The starting design was a nanobody modelled against an IraD/Gp25-like domain-containing protein from Actinomycetota, and it sat with its CDR3 loop lying across a helix and a neighboring strand of the target.

The target sequence: MAFQKSRKLYLVPSTFGDEYDPDFAPQPSSLEELPDIEPWLKRFVVNLLEIWIGQRAPQQLSRWCHRAIYQELVRKIGSISTLPRVRKIYRSQPIEGVEEVTVTLRFGDRIRSLVLRFEGVDKRWLCTELFLI

The starting nanobody: QVQLQESGGGSVQPGGSLTLSCAASGYTFSTSDMGWFRQAPGKENEGVAAIDYDDGSTTYADSVKGRFTISRDNAKDTVYLRMNSLKPEDTAIYYCASLLWFDLSGYGVTYWGQGTQVTVSS

Predicted structure:
């Protein structure tokens, strides 16, 4: 079967408008196709914090982050000087294949919240929201 | 900067005892949970024991419960693993680790030591 009318396409990530092409959208994964969230999340948070203290190259998380989230992560390199202590984790699954996570972190005398969202697509977890409040 | 230096490894006969030490430097020890992990030849890394920095709570792998004791001395920035009743299956490189997540999974390790060899053979 030859479909010779196909043009060469670039996927351009888009949050709005004309560049959205549903034929190239990431494919949602069933839970059976995804790694267990808890081990994966723990590794992701360690790597994220190591990137922010400047001890790990940010490219090691690039496949696991939406493009805008990766840019945010890169901007924060060096923004913390020591690793915090994890206080508590809150996790919810608002719909199948979506994990919303809050990790409370102690930085010396301050407690801050790391807020994350992961979506299961293309047989992996992808970070689509990342805030340190 | 965090550094973890293990010592106390060596060779013993089955039934023998060893105590491993891990001297830590940097801010991490005073606010970090600590653990011991091991890797036997041809096997995956496994958690052995962990200790909470606040209240000293401990957890152990089932394979070492009752034989191994983890402890810490915050004045010396040192964590210990006392190993009694050693078996050939305990042969491994033992690693000290600082933990972001308090568990034996290995997924929460933030800093690894260099490792010390423990060999149990007849």
């Amino acid at each position: 079967m030859a479909f010779q009318k196909s043009r060469k396409l670039y996927l351009v990530p888009s949050t709005f408008g004309d560049e959205y092409d549903p034929d190239f959208a990431p494919q949602p994964s069933s839970l059976e196709e995804l790694p267990d969230i808890e081990p994966w999340l723990k590794r992701f948070v360690v790597n994220l914090l190591e990137i922010w203290i400047g001890q790990r190259a940010p490219q090691q998380l690039s496949r696991w982050c939406h493009r805008a989230i990766y840019q945010e992560l890169v901007r924060k390199i060096g923004s913390i000087s020591t690793l915090p202590r994890v206080r508590k984790i809150y996790r919810s699954q608002p719909i199948e294949g979506v994990e919303e996570v809050t990790v409370t972190l102690r930085f010396g005398d301050r407690i801050r919240s790391l807020v994350l969202r992961f979506e299961g697509v293309d047989k992996r977890w992808l970070c689509t929201e990342l805030f340190l409040i | 900067q965090v550094q973890l230096q293990e010592s106390g490894g060596g060779s013993v006969q089955p039934g023998g005892s060893l105590t491993l030490s891990c001297a830590a430097s940097g801010y991490t020890f005073s606010t970090s949970d600590m653990g011991w992990f091991r890797q036997a030849p041809g096997k995956e890394n496994e958690g052995v024991a962990a200790i909470d920095y606040d209240d000293g709570s401990t957890t152990y792998a089932d394979s070492v419960k009752g034989r191994f004791t983890i402890s810490r001395d915050n004045a010396k920035d040192t964590v210990y693993l006392r190993m009694n009743s050693l078996k050939p299956e305990d042969t491994a490189i033992y690693y000290c680790a600082s933990l972001l997540w308090f568990d034996l999974s290995g997924y929460g390790v933030t800093y690894w030591g260099q490792g010390t060899q423990v060999t149990v053979s007849s």

Residues are numbered sequentially along each chain, without an antibody numbering scheme. All structures and outcomes here were computed, and none was checked by experiment.

In CDR3, the binder's Leu100 rested against the target's Val46, Leu49 and Val86. Beside it, Trp101 lay against the target's Lys42, Val45, Val86, Ile89 and Val103 and hydrogen-bonded to the Lys42 backbone, while the binder's Asp103 formed a salt bridge with that lysine. Further along the loop, Tyr107 touched the target's Pro39, the backbones of Tyr107 and Val109 hydrogen-bonded to the target's Arg43, and Thr110 and Tyr111 leaned on its Leu83. The other loops met the target's Arg85, with salt bridges from Asp33 in CDR1 and Asp52 in CDR2, and packing from Tyr53.

Each candidate was made from, and compared with, the best design up to that point, called the parent.

The first candidate combined Asp54→Tyr, Tyr107→Trp and Thr110→Asn, and the calculation strongly disfavored it. No reliable placement on the target emerged, so there were no new contacts to inspect. In the parent, Asp54 in CDR2 had only grazed the target's Arg85, while the other positions supported CDR3 at Pro39, Arg43 and Leu83. Added bulk or lost packing could have been responsible, but the substitutions could not be judged separately.

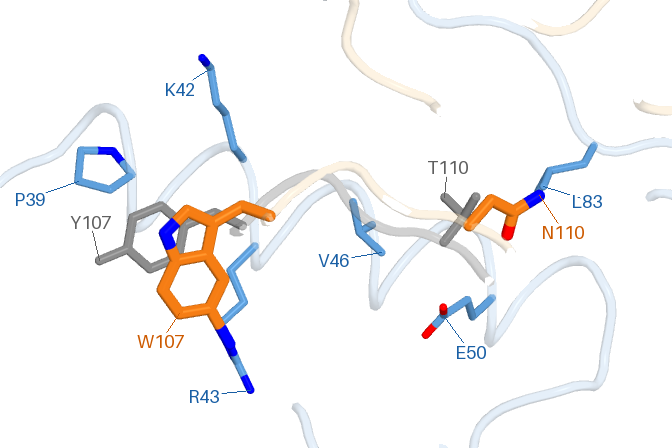
Tyr107→Trp and Thr110→Asn near the target's Pro39, Arg43 and Leu83, with old side chains in gray, new ones in orange and target residues in blue. Only one of the repeated predictions is pictured each time, with dashes for its possible hydrogen bonds; the discussion ignores those that don't recur across predictions.

Leu100→Phe with Asp103→Glu was predicted to impair binding. Glu103 kept the salt bridge to the target's Lys42. Phe100 reached the target's Leu83 and made a backbone hydrogen bond with Val86, but gave up Leu49. The binder shifted, and despite some new contacts, Trp101 lost its hydrogen bond to Lys42 and Tyr107 left Pro39. A rigid ring or a longer acid may each have displaced the loop.

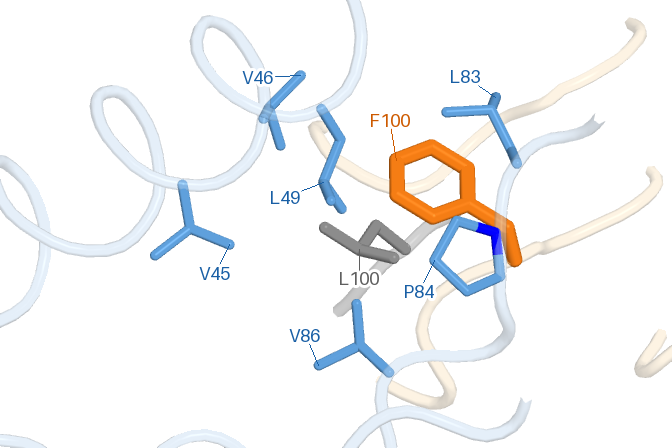
Leu100→Phe among the target's Val46, Leu49, Leu83 and Val86.

The combination of Asp52→Ala, Asp54→Asn and Leu100→Asn was heavily disfavored by the calculation, which found no convincing pose. It removed negative charge from around the target's Arg85, including the Asp52 salt bridge, and put a polar amide where leucine had met Val46, Leu49 and Val86. Either change could plausibly have been costly.

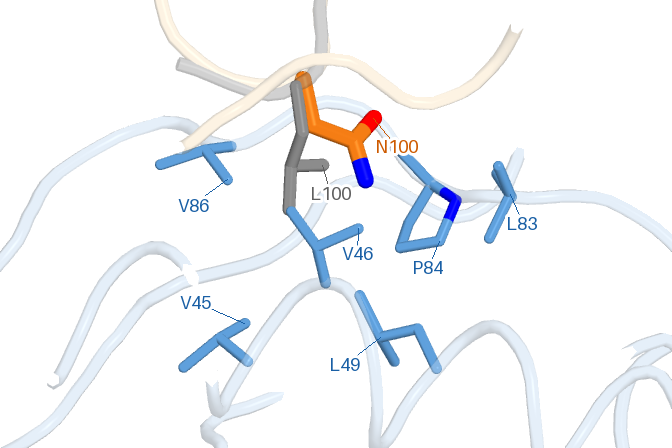
Leu100→Asn, overlaid on the parent's pose, beside the target's Val46, Leu49 and Val86.

Asp103→Gly, made alone, was predicted to impair binding. The salt bridge to the target's Lys42 disappeared, and glycine made no lasting contact in its place. This suggested that the charge pair was useful, although glycine may also have loosened the loop.

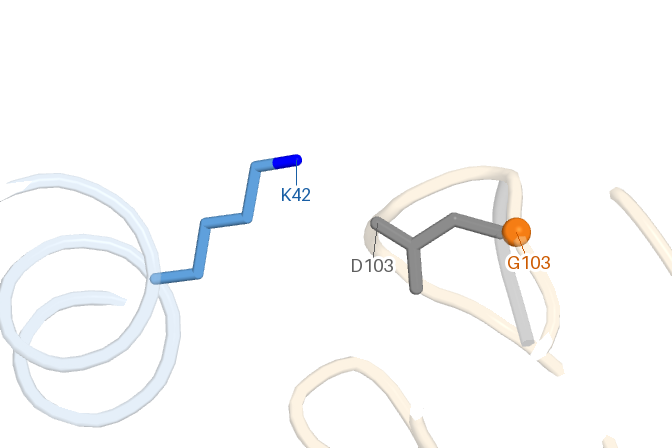
Asp103→Gly next to the target's Lys42.

At the same position, Asp103→Arg was predicted to impair binding severely, and the complex could no longer be modelled with confidence. Where glycine had simply removed the partner of the target's Lys42, arginine offered a long side chain of the same charge as the lysine. Repulsion and bulk were both reasonable explanations for the larger penalty.

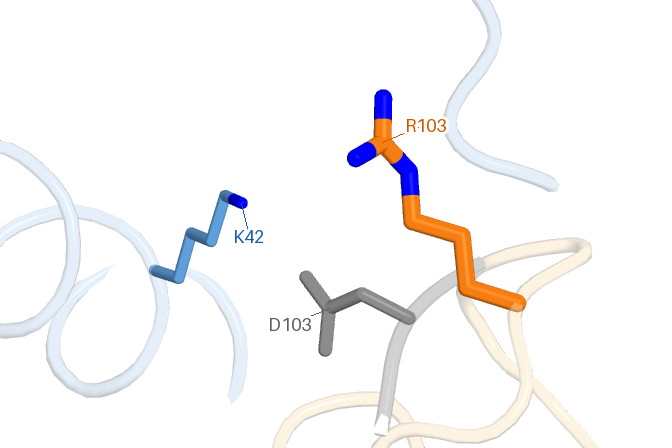
Asp103→Arg with the target's Lys42.

The calculation disfavored Trp101→Leu. Leucine still touched the target's Lys42 and Val86, but lost the ring's reach to Val45, Ile89 and Val103, along with the hydrogen bond. The pose moved, and the binder's Tyr111 came away from the target's Leu83. In this parent, leucine seemed a poor fit for the space that tryptophan vacated.

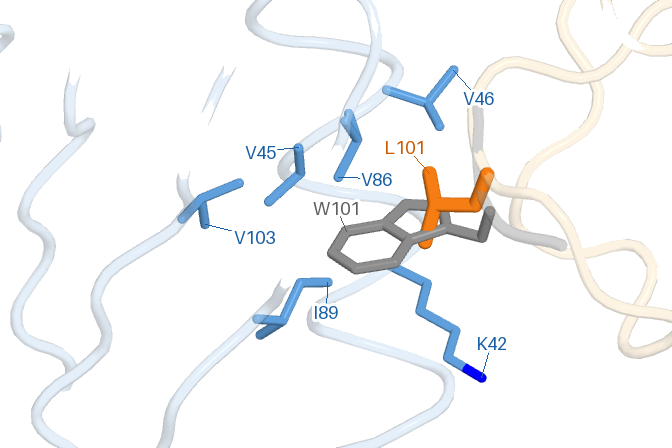
Trp101→Leu among the target's Lys42, Val45, Val86, Ile89 and Val103.

Changing three consecutive residues, Tyr107→Gln, Gly108→Leu and Val109→Tyr, was strongly disfavored, with no dependable pose. In the parent, this stretch had held the target's Arg43 through its backbone, with Gly108 just brushing Arg43 and Val46. Larger side chains at 108 and 109 may have kept the loop from lying so close to the helix, though no single substitution could be blamed.

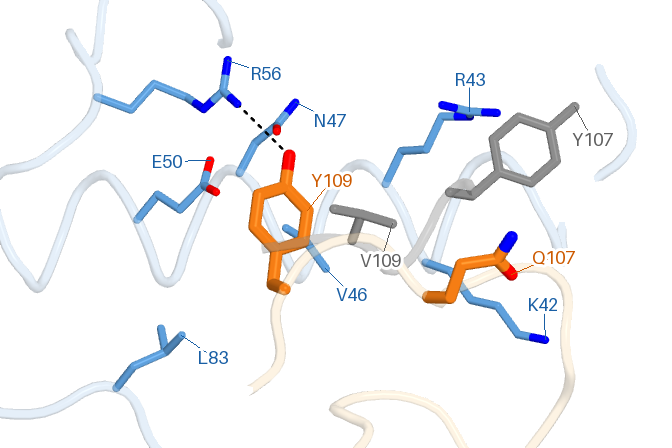
Val109→Tyr and Tyr107→Gln near the target's Lys42, Arg43, Val46 and Glu50.

Gly106→Arg left predicted binding about the same, and the parent stayed. Glycine had been at the very edge of the target's Arg43, and the new arginine found no stable partner. The backbone hydrogen bonds from the binder's Tyr107 and Val109 to Arg43 were lost, and the contacts did not explain why this cost so little.

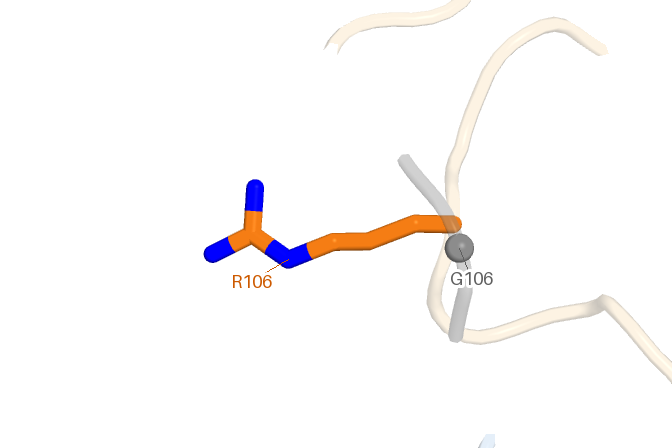
Gly106→Arg, with no target residue near enough to be drawn.

The calculation was similarly indifferent to Asp54→Arg, which was not kept. The aspartate had scarcely met the target's Arg85, whereas arginine lay against it, bringing positive charge close to both Arg85 and the target's Arg106. Arginines can stack on one another, so the extra packing may have offset the repulsion.

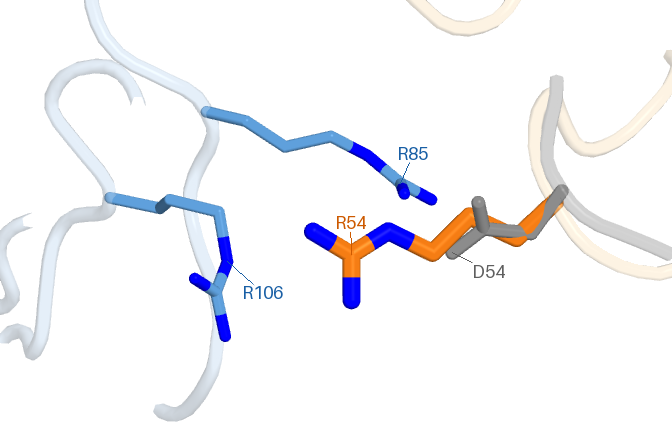
Asp54→Arg beside the target's Arg85 and Arg106.

Leu100→Met was predicted to improve binding, and this candidate became the parent. Methionine preserved the contacts with the target's Val46, Leu49 and Val86, extended to Leu83 and Pro84, and made a backbone-to-backbone hydrogen bond with Val86. The binder's Trp101 lost its Lys42 hydrogen bond and its contact with Val103. The phenylalanine candidate had also bonded to Val86, so that bond was no guarantee of a gain. More likely, a flexible, unbranched side chain could spread across this hydrophobic patch without leaving Leu49.

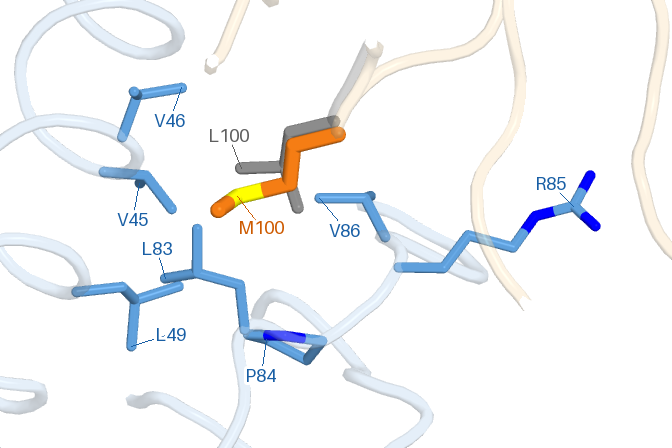
Leu100→Met among the target's Val46, Leu49, Leu83, Pro84 and Val86.

On the new parent, Tyr107→Asp made no appreciable difference to predicted binding and was set aside. Tyrosine had been lying against the target's Pro39, Lys42 and Arg43, with a backbone hydrogen bond to Arg43. Aspartate still touched Pro39 and Lys42 and now formed a salt bridge with Arg43. Charge pairing apparently made up for the missing ring.

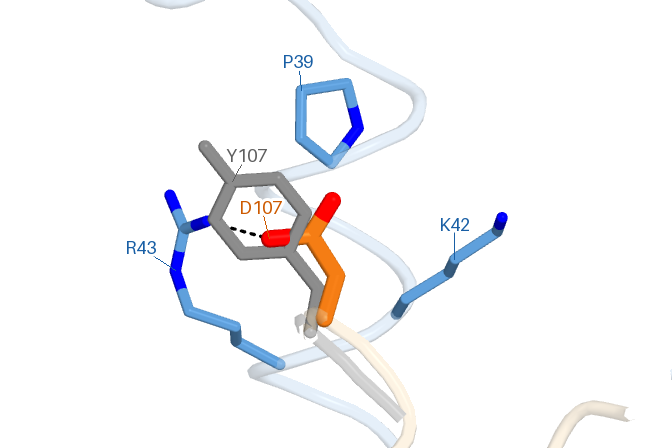
Tyr107→Asp beside the target's Pro39, Lys42 and Arg43.

Tyr107→Trp, this time alone, was strongly disfavored by the calculation. Tryptophan retained the target's Pro39 and Arg43, including the backbone hydrogen bond, but lost Lys42. Elsewhere the binder's Met100 left the target's Leu83, and Tyr53 gained a hydrogen bond to Arg106. The larger ring may have unsettled the loop, but these modest changes did not account for so large a penalty.

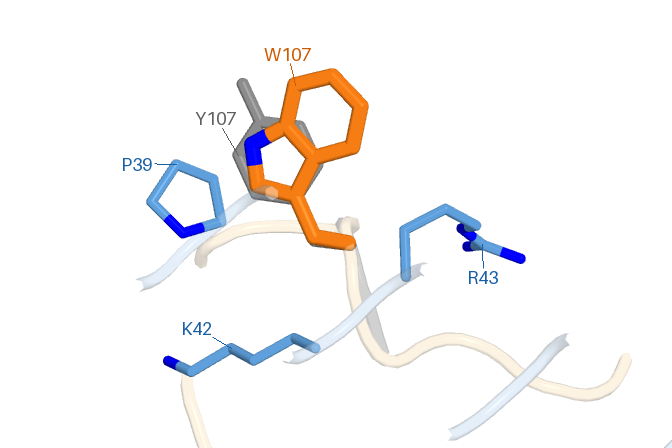
Tyr107→Trp against the target's Pro39, Lys42 and Arg43.

Met100→Glu together with Tyr107→Ser was predicted to impair binding greatly, and yielded no trustworthy complex. Glutamate introduced a charge at the position facing the target's Val46, Leu49 and Val86, where shedding its water would be expensive. Serine offered neither a ring nor a charge to the target's Arg43. The glutamate was the more obvious suspect, but it was not tested alone.

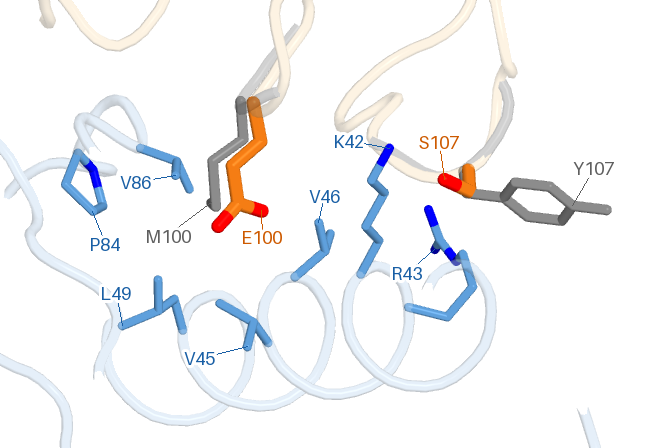
Met100→Glu and Tyr107→Ser, overlaid on the parent's pose, near the target's Arg43, Val46, Leu49 and Val86.

For Tyr107→Ile, the calculation predicted a large loss in binding. Isoleucine touched the target's Pro39, Lys42 and Arg43 as tyrosine had, but the backbone hydrogen bonds from positions 107 and 109 to Arg43 vanished. The binder's Met100 also lost Pro84, and Tyr111 lost a hydrogen bond it made to the target's Gln55 in this parent. Tyr53 again bonded to Arg106. Branching close to the backbone may have distorted the loop, since the Arg43 bonds alone had seemed dispensable with Gly106→Arg.

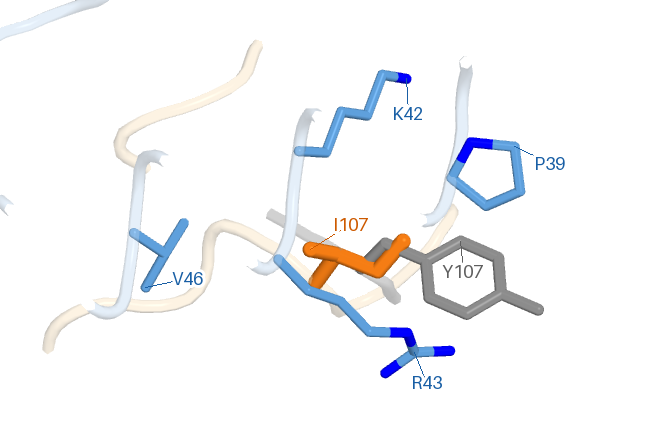
Tyr107→Ile near the target's Pro39, Lys42, Arg43 and Val46.

Thr31→Ser with Trp101→Ile was favored by the calculation, and both were carried forward. In CDR1, Ser31 just reached the target's Arg85, where threonine had made no steady contact. Ile101 kept the target's Lys42, Val46 and Val86 but gave up Val45 and Ile89. The binder's Met100 lost Pro84, while Asp54 gained a salt bridge to Arg85. A smaller residue at 101 may have let the other loops settle closer. Leucine had been disfavored there, however, so the difference could have come from isoleucine's shape, from Ser31, or from now having methionine at 100.

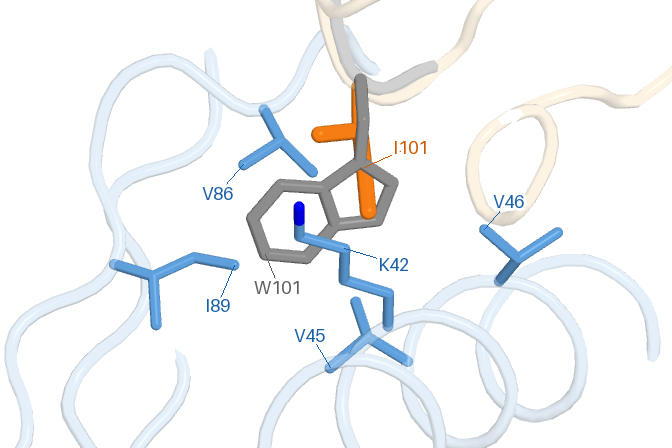
Trp101→Ile among the target's Lys42, Val45, Val46, Val86 and Ile89.

Asp33→Ser was predicted to impair binding. The CDR1 salt bridge to the target's Arg85 gave way to a glancing contact. Serine is shorter and uncharged, and the binder's other nearby acids apparently could not compensate.

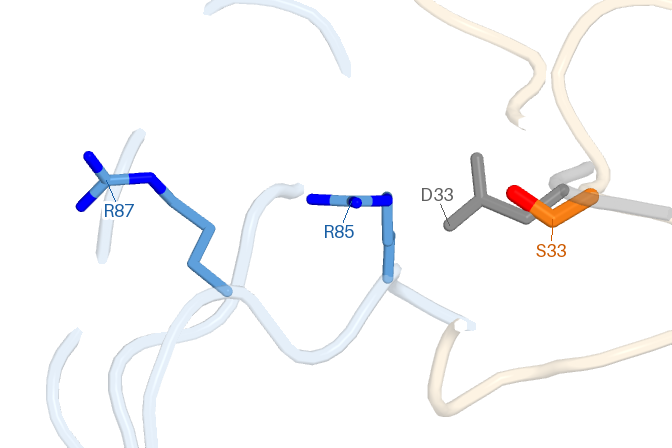
Asp33→Ser near the target's Arg85 and Arg87.

The calculation favored Phe29→Ser, Tyr107→Asp and Thr110→His together, making this candidate the parent. Position 29 had no steady target contact before or after. Asp107 preserved tyrosine's contacts with the target's Pro39, Lys42 and Arg43, including the backbone hydrogen bond. His110 kept threonine's contact with Leu83, reached Glu50 and hydrogen-bonded to Gln55. The binder's Ser31 gained a backbone hydrogen bond to Arg85 and Asp54 settled against Arg106, while Met100 lost its packing on Val86 and Tyr111 left Leu83. Since Asp107 alone had been neutral in an earlier parent, histidine was a plausible contributor, but its effect was not isolated.

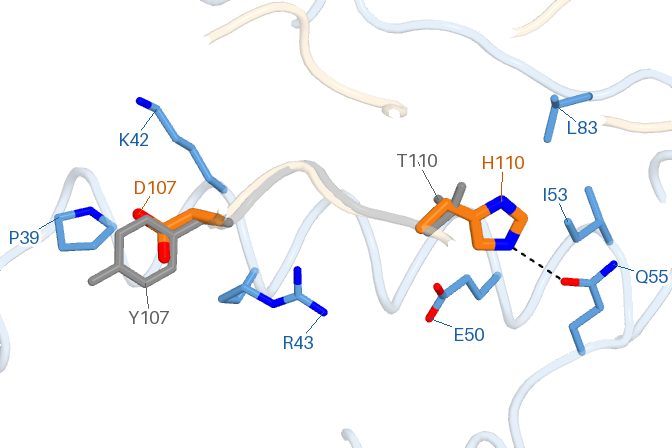
Tyr107→Asp and Thr110→His with the target's Pro39, Arg43, Glu50, Gln55 and Leu83.

Asp103→Leu was predicted to impair binding drastically, leaving no credible pose. Leucine resembles aspartate in shape but cannot pair with the charge of the target's Lys42. As with glycine and arginine, losing the acid appeared costly.

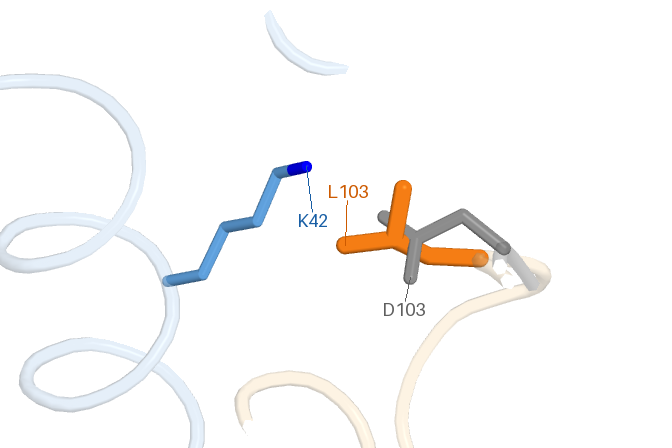
Asp103→Leu, overlaid on the parent's pose, beside the target's Lys42.

The best design overall therefore carried Phe29→Ser, Thr31→Ser, Leu100→Met, Trp101→Ile, Tyr107→Asp and Thr110→His. Its interface was modelled with confidence, and the calculation greatly favored it over the start.

The final nanobody: QVQLQESGGGSVQPGGSLTLSCAASGYTSSSSDMGWFRQAPGKENEGVAAIDYDDGSTTYADSVKGRFTISRDNAKDTVYLRMNSLKPEDTAIYYCASLMIFDLSGDGVHYWGQGTQVTVSS

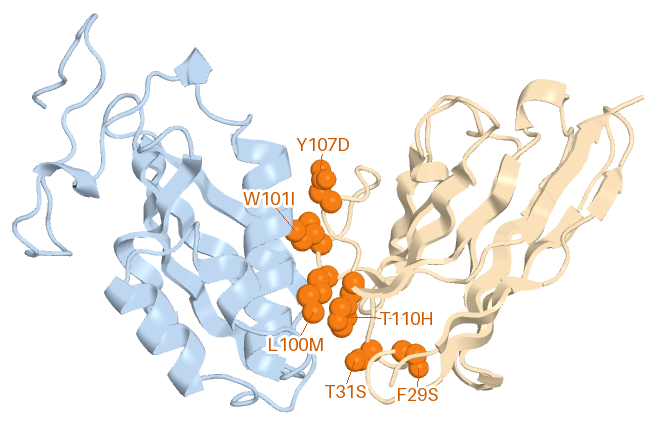
The whole final complex, with the target in pale blue, the binder in pale orange and side chains that differ from the start as orange spheres.

Taken together, the predictions favored a binder with a hydrophobic center and acidic flanks. The target's Val46, Leu49, Leu83 and Val86 were best served by flexible methionine at binder position 100, with isoleucine beside it at 101 in the final combination. The target's Lys42 called for aspartate at 103, and its Arg85 for aspartate at 33. Asp54 added salt bridges to Arg85 and Arg106, though that position had earlier tolerated arginine. Along the helix, the calculation accepted tyrosine or aspartate at 107, with the loop backbone close to the target's Arg43, and the favored design placed histidine at 110 to meet Glu50, Gln55 and Leu83.

The predictions argued against removing the acids at 33 and 103, especially for arginine or leucine at 103, and against tryptophan or isoleucine at 107. Less certainly, because these came with other substitutions, they discouraged polar or charged residues at 100 and added bulk at 108 and 109.